The target was the ribosomal silencing factor RsfS from Pseudomonadota.

Target sequence: MSENQPVSREELTRIVIDALEDVKARDIRVLDVQDKSTITDLLIIASGTSTRHVGALAENVIFKAKHEAGIQPFSTEGELSNDWVVVDLLDVVVHIFTPETRDFYNLEKLWDTPPADAGQAE

Starting antibody Fv, numbered sequentially along each chain: VH: EVQLVESGGGVVQPGGSLRLSCAASGFTSDNAYIHWVRQAPGKGLEWVSVIRGRRGKTYYADSVKGRFSISRDDSKNSLYLQMNSLRTEDTALYYCAKLPSPLYPGSKDKDPDGNVWGQGTTVTVSS VL: QSVLTQPPSASGTPGQRVTISCSGSSSNTLLIVVNWYQQLPGTAPKLLIYSVNKLPSGVPDRFSGSKSGTSASLAISGLQSEDEADYYCAAYDLVFPNVFGGGTKLTVL

Here is the predicted structure of the unmutated complex.
């Protein structure tokens, strides 16, 4: 990798959550998807109240990842419209939505595992 | 400019092995989700394999699991598909492709990063 | 593993509207995100629709996408002779990062 990752995944997660909380993100959810996903280890999902708020949240996540974790994002997507922004930090991927867009895609439902007694729901 | 170039195709007998290469330029291969997709003559697209993330997790279609192995060489910005125990039904044009990531399913960008395919390399498995 | 079903063929005359369906094979398959690819004869596939209903730059707006339940649809309005191609849907499922439909050969009459 072109950049060292000086902090653990757990520490990076705390830095990201703190960055989201500092800008008053709503409904922050952390999904451990290591055993279910072909994509990444952790998803962090949050809402902003407006496209401006989503943009501010993404900026602070990027800033804190660089400043406190020494990590620049692998990629960022969605910054043109800010109704869904993705900050890809490799082992941790951050999804920030407006509430309507979050409800439309319902990404976190894909990663939920139904209880074993309820049978296989998909 | 972002490009993917496949190589290493050829003619082999059933049970044989072949190693395909995919050279990436214009981006680093560990920064992207690069897949192998194949297309038998006159048939549809079939997803084969992906290697993902810094940790290099690998996934395979059921039809190739246990026989094919995908890997990445970051120093050469390249991916490889090692194909063992080849069968006649593996005959196809093999593409490497930067596909839209499931991690970014709602991107609003008009030109998403998942729109780069190589020209393909042909594998023929025949006796 | 999920299977995406498309009609093997479709046809229309210039100016018509044509739809191509893409269905999950199982009631527990949810098509969260569907992409569509166009493959002209002798060429690599090209992304036509991403994220269900969004168009990449350079794709005319007579192409559109939608989804409902476990089904997705590609619509082509104002059909033109250059639209004659194979069309594939692709979707994310819980286990595999990409699954392609079987493809639809569109003939412009």
């Amino acid at each position: 990798m072109s950049e060292n990752q000086p902090v653990s995944r757990e520490e990076l997660t705390r830095i990201v959550i703190d960055a989201l909380e500092d800008v008053k993100a709503r409904d922050i959810r952390v999904l451990d998807v290591q055993d279910k996903s072909t994509i990444t280890d952790l998803l962090i999902i949050a809402s902003g109240t407006s496209t401006r708020h989503v943009g501010a949240l993404a900026e602070n996540v990027i800033f804190k990842a660089k400043h406190e974790a020494g990590i620049q994002p692998f990629s960022t997507e969605g910054e043109l419209s800010n109704d869904w922004v993705v900050v890809d930090l490799l082992d941790v991927v951050v999804h920030i939505f407006t509430p309507e867009t979050r409800d439309f895609y319902n990404l976190e439902k894909l990663w939920d595992t139904p209880p074993a007694d309820a049978g296989q729901a998909e | 400019e972002v490009q993917l170039v496949e190589s290493g195709g050829g003619v082999v007998q059933p049970g044989g092995s072949l190693r395909l290469s995919c050279a990436a330029s214009g981006f680093t291969s560990d920064n992207a989700y690069i897949h192998w997709v194949r297309q038998a003559p006159g048939k549809g697209l079939e997803w084969v394999s992906v290697i993902r993330g810094r940790r290099g997790k690998t996934y395979y279609a059921d039809s190739v699991k246990g026989r094919f192995s995908i890997s990445r060489d970051d120093s050469k910005n390249s991916l490889y598909l090692q194909m063992n125990s080849l069968r006649t039904e593996d005959t196809a044009l093999y593409y490497c492709a930067k596909l839209p990531s499931p991690l970014y399913p709602g991107s609003k960008d008009k030109d998403p990063d998942g729109n780069v395919w190589g020209q393909g390399t042909t594998v023929t498995v025949s006796s | 593993q999920s299977v995406l079903t498309q009609p093997p063929s479709a046809s229309g005359t210039p100016g018509q509207r044509v739809t191509i369906s893409c269905s999950g094979s199982s009631s527990n398959t949810l098509l969260i995100v569907v992409n569509w690819y166009q493959q002209l004869p002798g060429t690599a596939p090209k992304l036509l629709i991403y994220s269900v209903n969004k168009l990449p730059s350079g794709v005319p707006d007579r192409f559109s996408g939608s989804k409902s339940g476990t089904s997705a649809s590609l619509a082509i309005s104002g059909l033109q002779s250059e639209d004659e191609a194979d069309y594939y849907c692709a979707a994310y499922d819980l286990v595999f990062p990409n699954v392609f439909g079987g493809g639809t050969k569109l003939t412009v009459l």

All structures and outcomes below were computed predictions, and none was confirmed by experiment.

## Candidate 1: heavy G106R

Heavy G106R left predicted binding essentially unchanged from the baseline, the starting design, which had no reliable pose on the target. The new CDR-H3 arginine formed a salt bridge with target Asp83, but this charge pairing brought no clear gain.

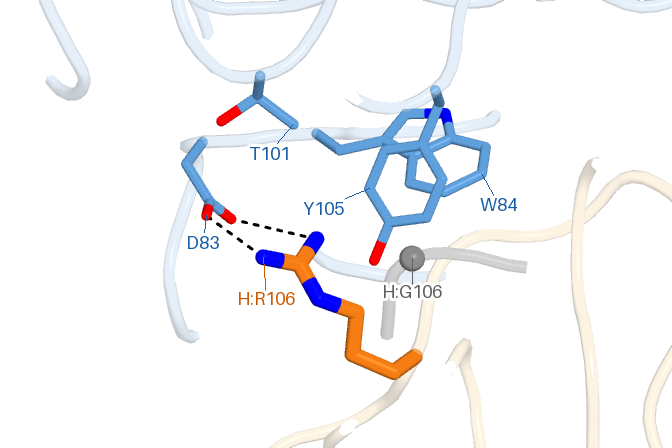
Heavy G106R near target Asp83 and Trp84, with the old binder overlaid on the new pose, the old side chain gray, the new one orange and target residues blue. In every panel, a dashed line is a polar contact in that particular model; the discussion ignores those that don't recur across predictions.

## Candidate 2: heavy Y104P

With heavy Y104P in place, the binder roughly matched the baseline in the prediction. Replacing this CDR-H3 aromatic residue with a rigid proline left the pose uncertain, so no contacts could be assigned.

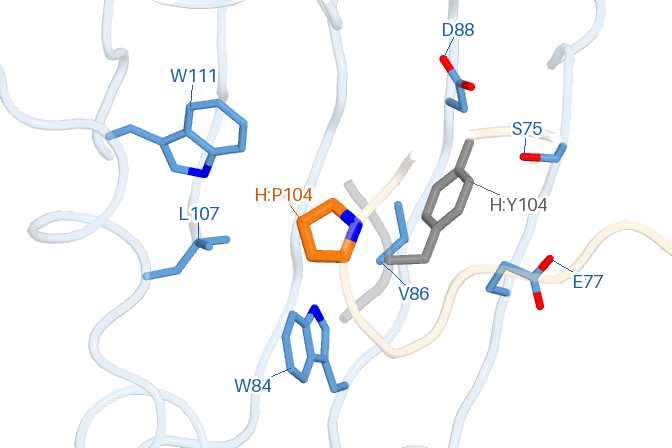
Heavy Y104P with target Glu77, Trp84, Val86 and Asp88.

## Candidate 3: heavy R52F/Y104F/P105K

The heavy R52F/Y104F/P105K variant was expected to bind less tightly than the baseline. It removed a positive charge from CDR-H2, while CDR-H3 lost a hydroxyl and traded proline for lysine. Neither design docked convincingly, and no single change could be blamed.

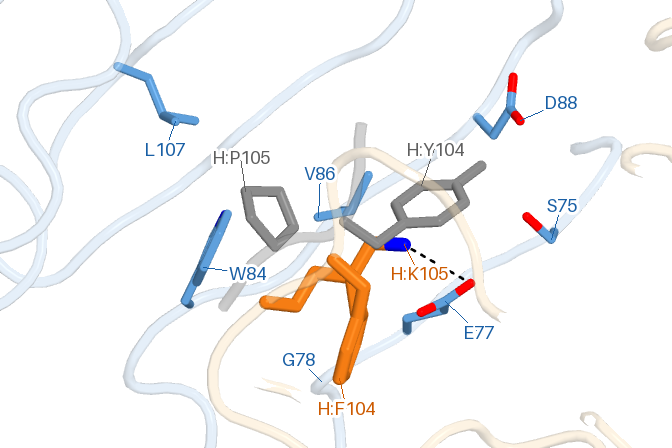
Heavy Y104F/P105K with target Glu77, Trp84, Val86 and Asp88.

## Candidate 4: heavy Y33S/Y104V/P105Y

Carrying heavy Y33S/Y104V/P105Y, the binder was predicted to bind much like the baseline. Removing a ring from CDR-H1 and moving another one position along CDR-H3 still yielded no dependable pose.

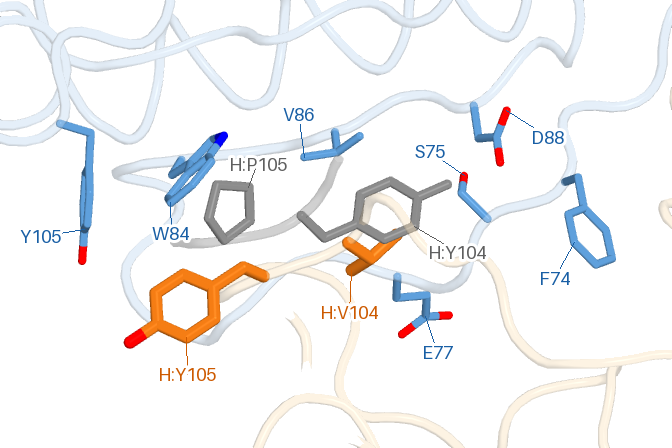
Heavy Y104V/P105Y with target Phe74, Glu77, Trp84 and Val86.

## Candidate 5: heavy P102L

In silico, the heavy P102L variant's affinity improved over the baseline. The antibody now had a defined pose, although Leu102 itself made no persistent target contact. Removing proline's backbone constraint may have let CDR-H3 present its neighboring residues more favorably. This candidate became the baseline.

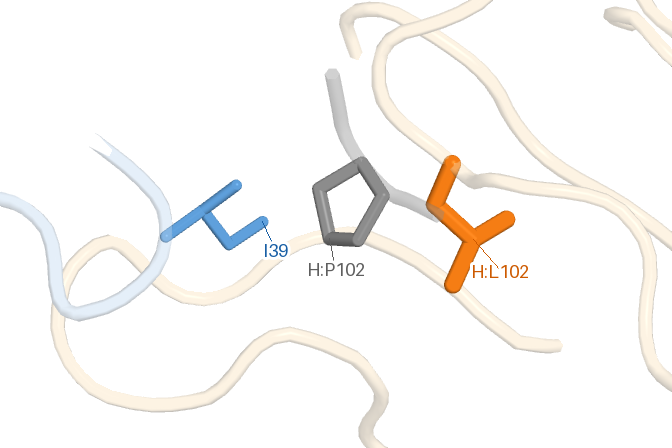
Heavy P102L with target Ile39.

## Candidate 6: heavy Y104V

Heavy Y104V, now on the Leu102 background, weakened predicted binding relative to the baseline. Tyr104 had packed against target Glu77, Val86, Asp88 and Val93 and hydrogen-bonded to Asp88. Valine lay against Glu77, Trp84 and Val86 in a shifted pose, without the hydrogen bond. Its branched shape may have fitted this strand surface poorly.

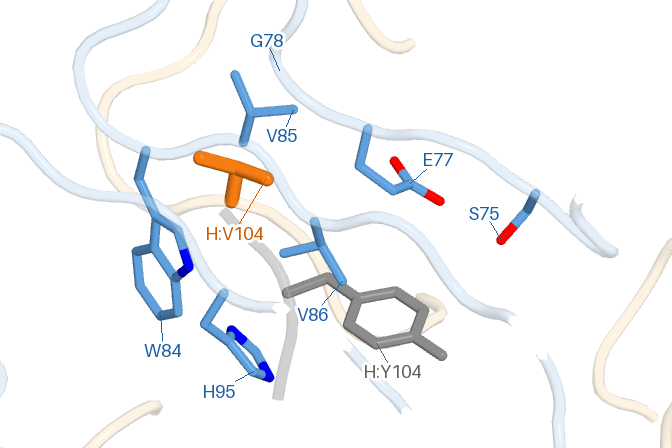
Heavy Y104V with target Glu77, Trp84 and Val86.

## Candidate 7: heavy L103P

With heavy L103P in place, the binder underperformed the baseline in the model. Leu103 in CDR-H3 had rested on target Ile39, whereas proline met Trp84 and the pose moved. Heavy Arg52 lost its salt bridge to target Asp88, and heavy Tyr104 lost its hydrogen bond to Asp88 and its packing on Val86. Proline probably distorted the loop.

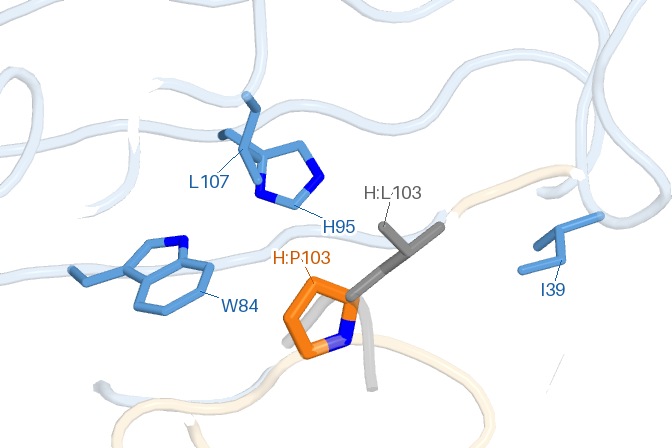
Heavy L103P with target Ile39 and Trp84.

## Candidate 8: light L94D

The light L94D variant was expected to bind about as well as the baseline. Leu94 in CDR-L3 had packed against target Lys36 and Leu110, while aspartate only grazed Lys36.

In the altered pose, heavy Arg55 gained a salt bridge to target Asp41, but heavy Arg52 lost its own to Asp88. Light Leu30 left target Leu110, and heavy Asp113 approached the like-charged target Glu77. The new arrangement apparently compensated for these costs, but the change was not kept.

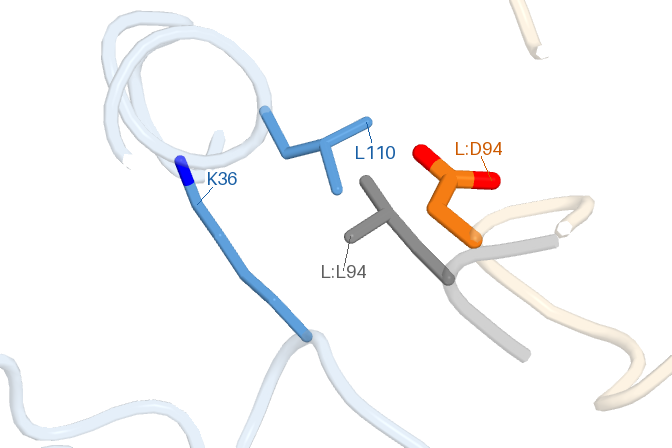
Light L94D with target Lys36 and Leu110.

## Candidate 9: light P97E

Carrying light P97E, the binder was predicted to bind worse than the baseline. Pro97 had only brushed target Thr38, yet with glutamate the pose became unreliable. The proline may have maintained the shape of CDR-L3, or the added negative charge may have been unwelcome near an acidic target.

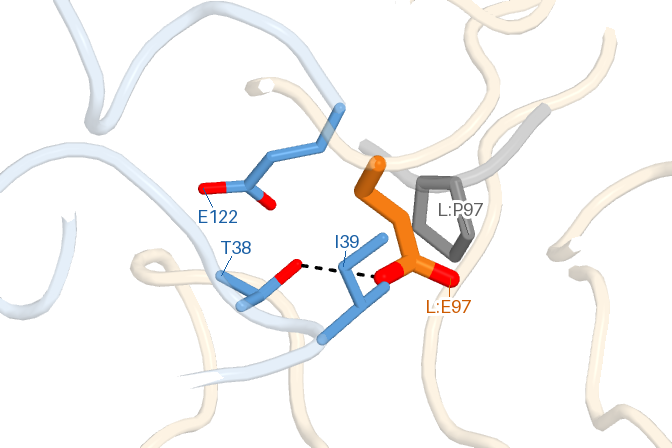
Light P97E with target Thr38, Ile39 and Glu122.

## Candidate 10: light S51W

The computed affinity of the light S51W variant declined relative to the baseline. Ser51 in CDR-L2 had made a backbone hydrogen bond with target Tyr105. Tryptophan instead packed against target Trp84 and Tyr105, and its bulk probably displaced the antibody.

Heavy Arg52 exchanged its salt bridge with target Asp88 for packing on Thr38, heavy Tyr59 lost a hydrogen bond to the target's Thr38 backbone, and heavy Pro105 left target Glu77. New links from heavy Arg55 to target Asp41 and from heavy Lys57 to the target's Gln34 backbone did not make up the difference.

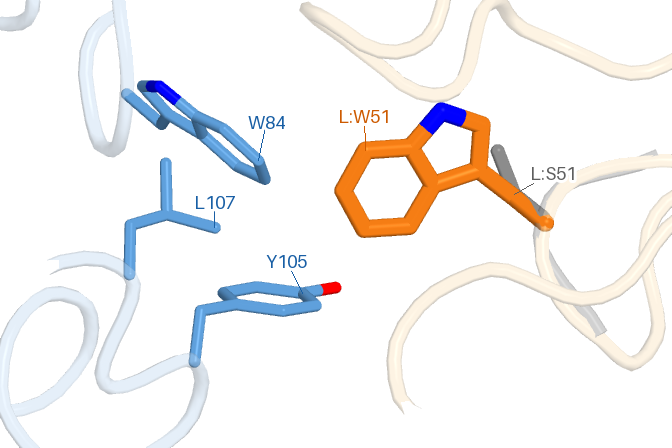
Light S51W with target Trp84, Tyr105 and Leu107, the old binder overlaid on the new pose.

## Candidate 11: heavy Y104A/K108P, light V95I

Heavy Y104A/K108P with light V95I improved predicted binding relative to the baseline. Heavy Ala104 kept the packing on target Glu77 and Val86 but gave up tyrosine's contacts with Asp88 and Val93. Heavy Lys108 had skimmed target Leu80, and proline made no lasting contact.

Light Val95 had lightly touched target Lys36 and Thr38, whereas isoleucine formed a backbone hydrogen bond with Thr38. Heavy Gly106 gained another with target Glu77. Both CDR3 loops may have seated more closely, but no change could be credited alone, and the tyrosine was evidently dispensable in this combination. All three changes entered the baseline.

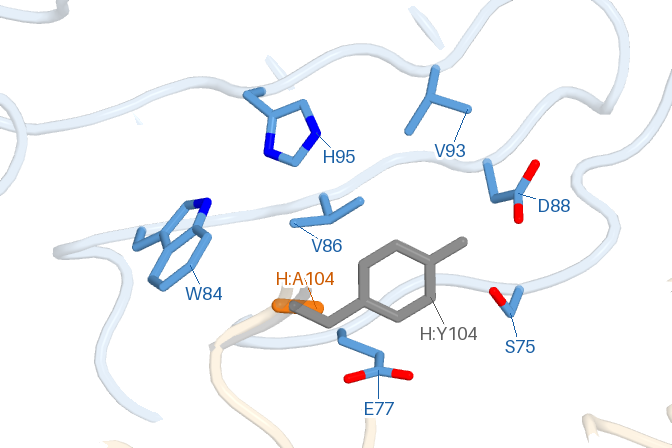
Heavy Y104A with target Glu77, Val86, Asp88 and Val93.

## Candidate 12: light L94V

With light L94V in place, the binder fell short of the baseline in the prediction. Leucine had packed on target Leu110, while valine contacted Trp111. Heavy Ala104 also lost target Val86, and light Tyr92 lost target Ile39. Since aspartate had been tolerated here earlier, valine's branching next to the backbone was a more plausible cause than the loss of leucine's packing alone.

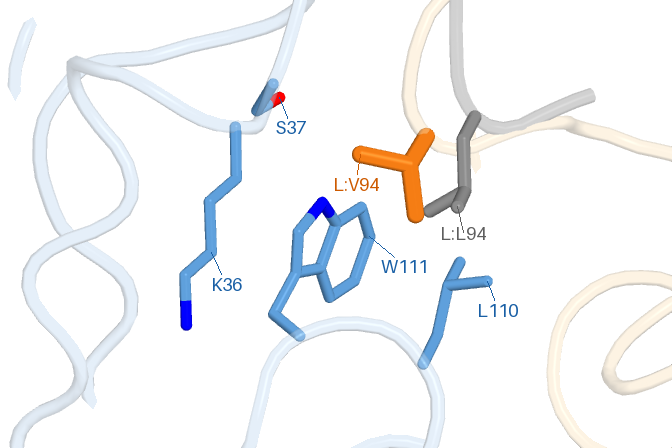
Light L94V with target Leu110 and Trp111.

## Candidate 13: heavy G106F

The heavy G106F variant was expected to bind more tightly than the baseline. Glycine's backbone hydrogen bond with target Glu77 disappeared, and phenylalanine found no stable target partner. Light Leu94 gained a backbone hydrogen bond with target Ser37, while light Ser51 lost one with target Tyr105. These contacts did not explain the gain, which may have come from an altered CDR-H3 shape. The change was carried forward.

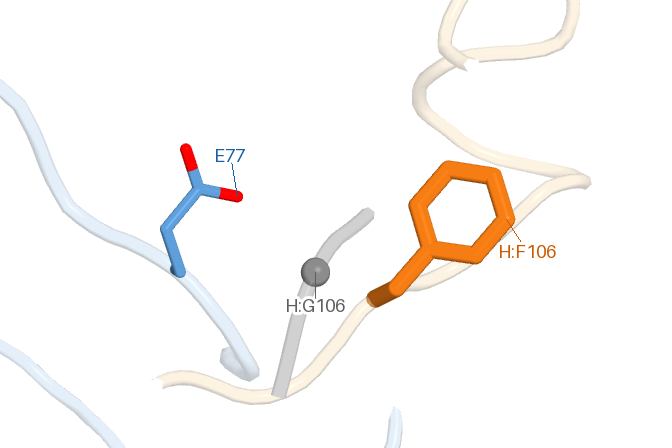
Heavy G106F with target Glu77.

## Candidate 14: heavy K110S

Carrying heavy K110S, the binder was predicted to bind far worse than the baseline. Lys110 in CDR-H3 had formed a salt bridge with target Glu79, hydrogen-bonded to the Thr76 backbone and packed against Leu80. Serine, short and uncharged, kept only a glancing contact with Leu80.

The pose shifted, separating heavy Arg55 from target Leu90 and heavy Pro105 from target Gly78. Heavy Leu103 gained packing on target Ile39 and Val93, and light Ser51 regained its bond with target Tyr105, but neither compensated. The lysine's reach and charge appeared to anchor the loop.

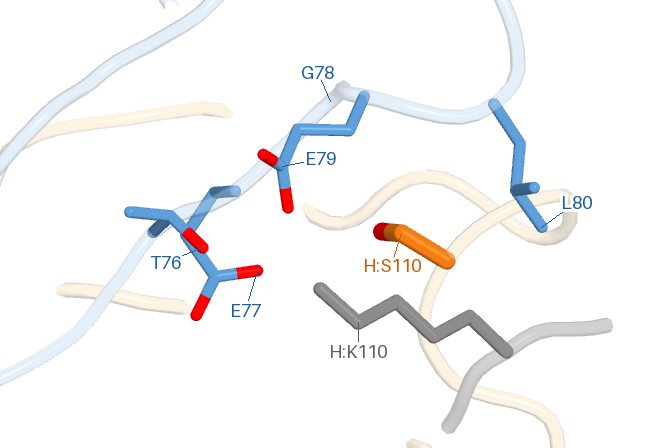
Heavy K110S with target Thr76, Glu79 and Leu80.

## Candidate 15: heavy A32S

In silico, the heavy A32S variant's affinity was on par with the baseline. Neither residue at this CDR-H1 position consistently touched the target. Light Leu94 lost its backbone hydrogen bond with target Ser37 at no evident cost, and the baseline was retained.

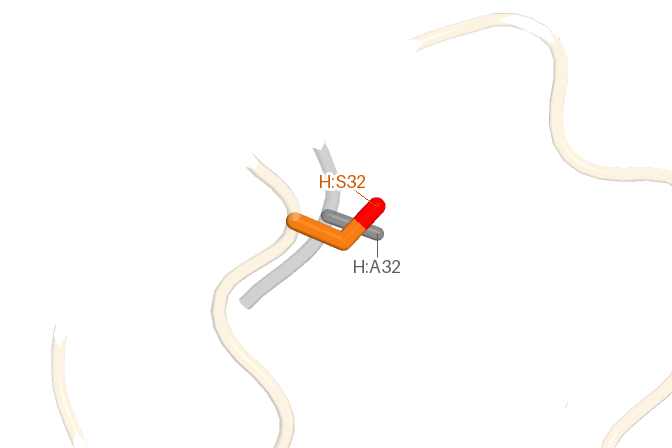
Heavy A32S, with no target residue close enough to be drawn.

## Candidate 16: light Y92G

Light Y92G weakened predicted binding relative to the baseline. Neither tyrosine nor glycine held a regular target contact, so direct interactions did not account for the decline. The ring may have supported CDR-L3 or the neighboring loops.

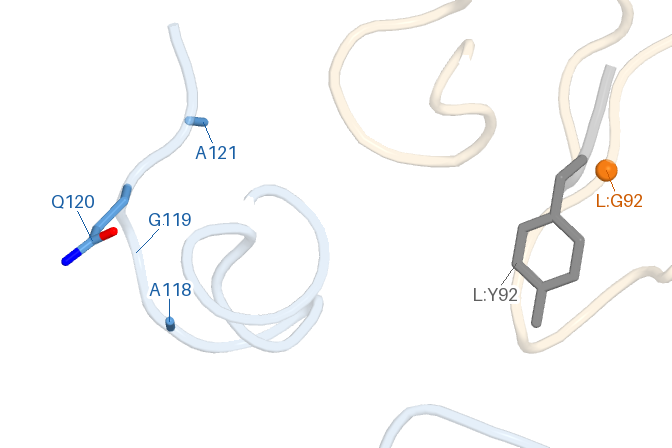
Light Y92G with target Ala118, Gly119, Gln120 and Ala121.

## Final design and target preferences

The best design was candidate 13, which combined heavy P102L/Y104A/G106F/K108P with light V95I. It was predicted to bind far better than the starting design, with moderate confidence in its interface.

Final sequence: VH: EVQLVESGGGVVQPGGSLRLSCAASGFTSDNAYIHWVRQAPGKGLEWVSVIRGRRGKTYYADSVKGRFSISRDDSKNSLYLQMNSLRTEDTALYYCAKLPSLLAPFSPDKDPDGNVWGQGTTVTVSS VL: QSVLTQPPSASGTPGQRVTISCSGSSSNTLLIVVNWYQQLPGTAPKLLIYSVNKLPSGVPDRFSGSKSGTSASLAISGLQSEDEADYYCAAYDLIFPNVFGGGTKLTVL

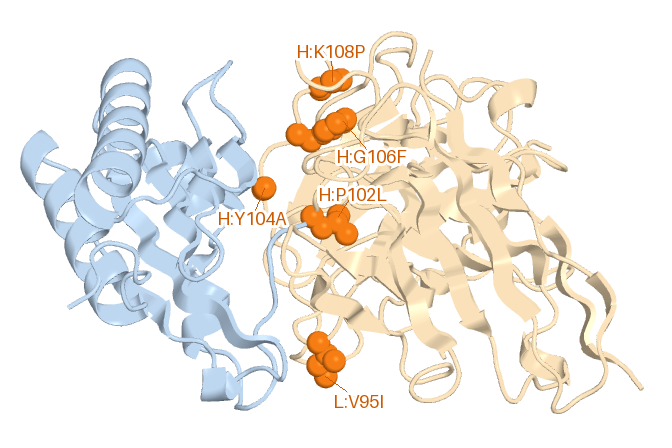
The final complex, with the target pale blue, the binder pale orange and side chains that differ from the start as orange spheres.

The predictions favored long, positively charged side chains opposite the target's acidic residues. Heavy Lys110 at target Glu79 had the clearest support. Heavy Arg52 and Arg55 paired with target Asp88 and Asp91, although neither was changed alone.

On the target's strands, the model favored compact nonpolar residues, with heavy Ala104 on Val86 and heavy Pro105 against Glu77, Trp84, Val86 and the adjoining Gly78. Heavy Tyr33 and Arg54 covered target Phe74, and heavy Tyr59 covered target Ile39.

The target's helical patch accepted mainly aliphatic side chains. Light Leu30, Ile32, Val33, Val52 and Leu94 together packed on target Phe104, Tyr105, Leu107, Lys109 and Leu110, while light framework Lys67 hydrogen-bonded to the target backbone at Phe104 and Tyr105.

Residues with little or no direct contact also mattered, probably through loop shape: the predictions favored heavy Leu102 and Phe106 and light Tyr92 and Pro97. They argued against proline at heavy 103, valine at heavy 104 or light 94, tryptophan at light 51 and, most strongly, replacing heavy Lys110 with a short, neutral residue.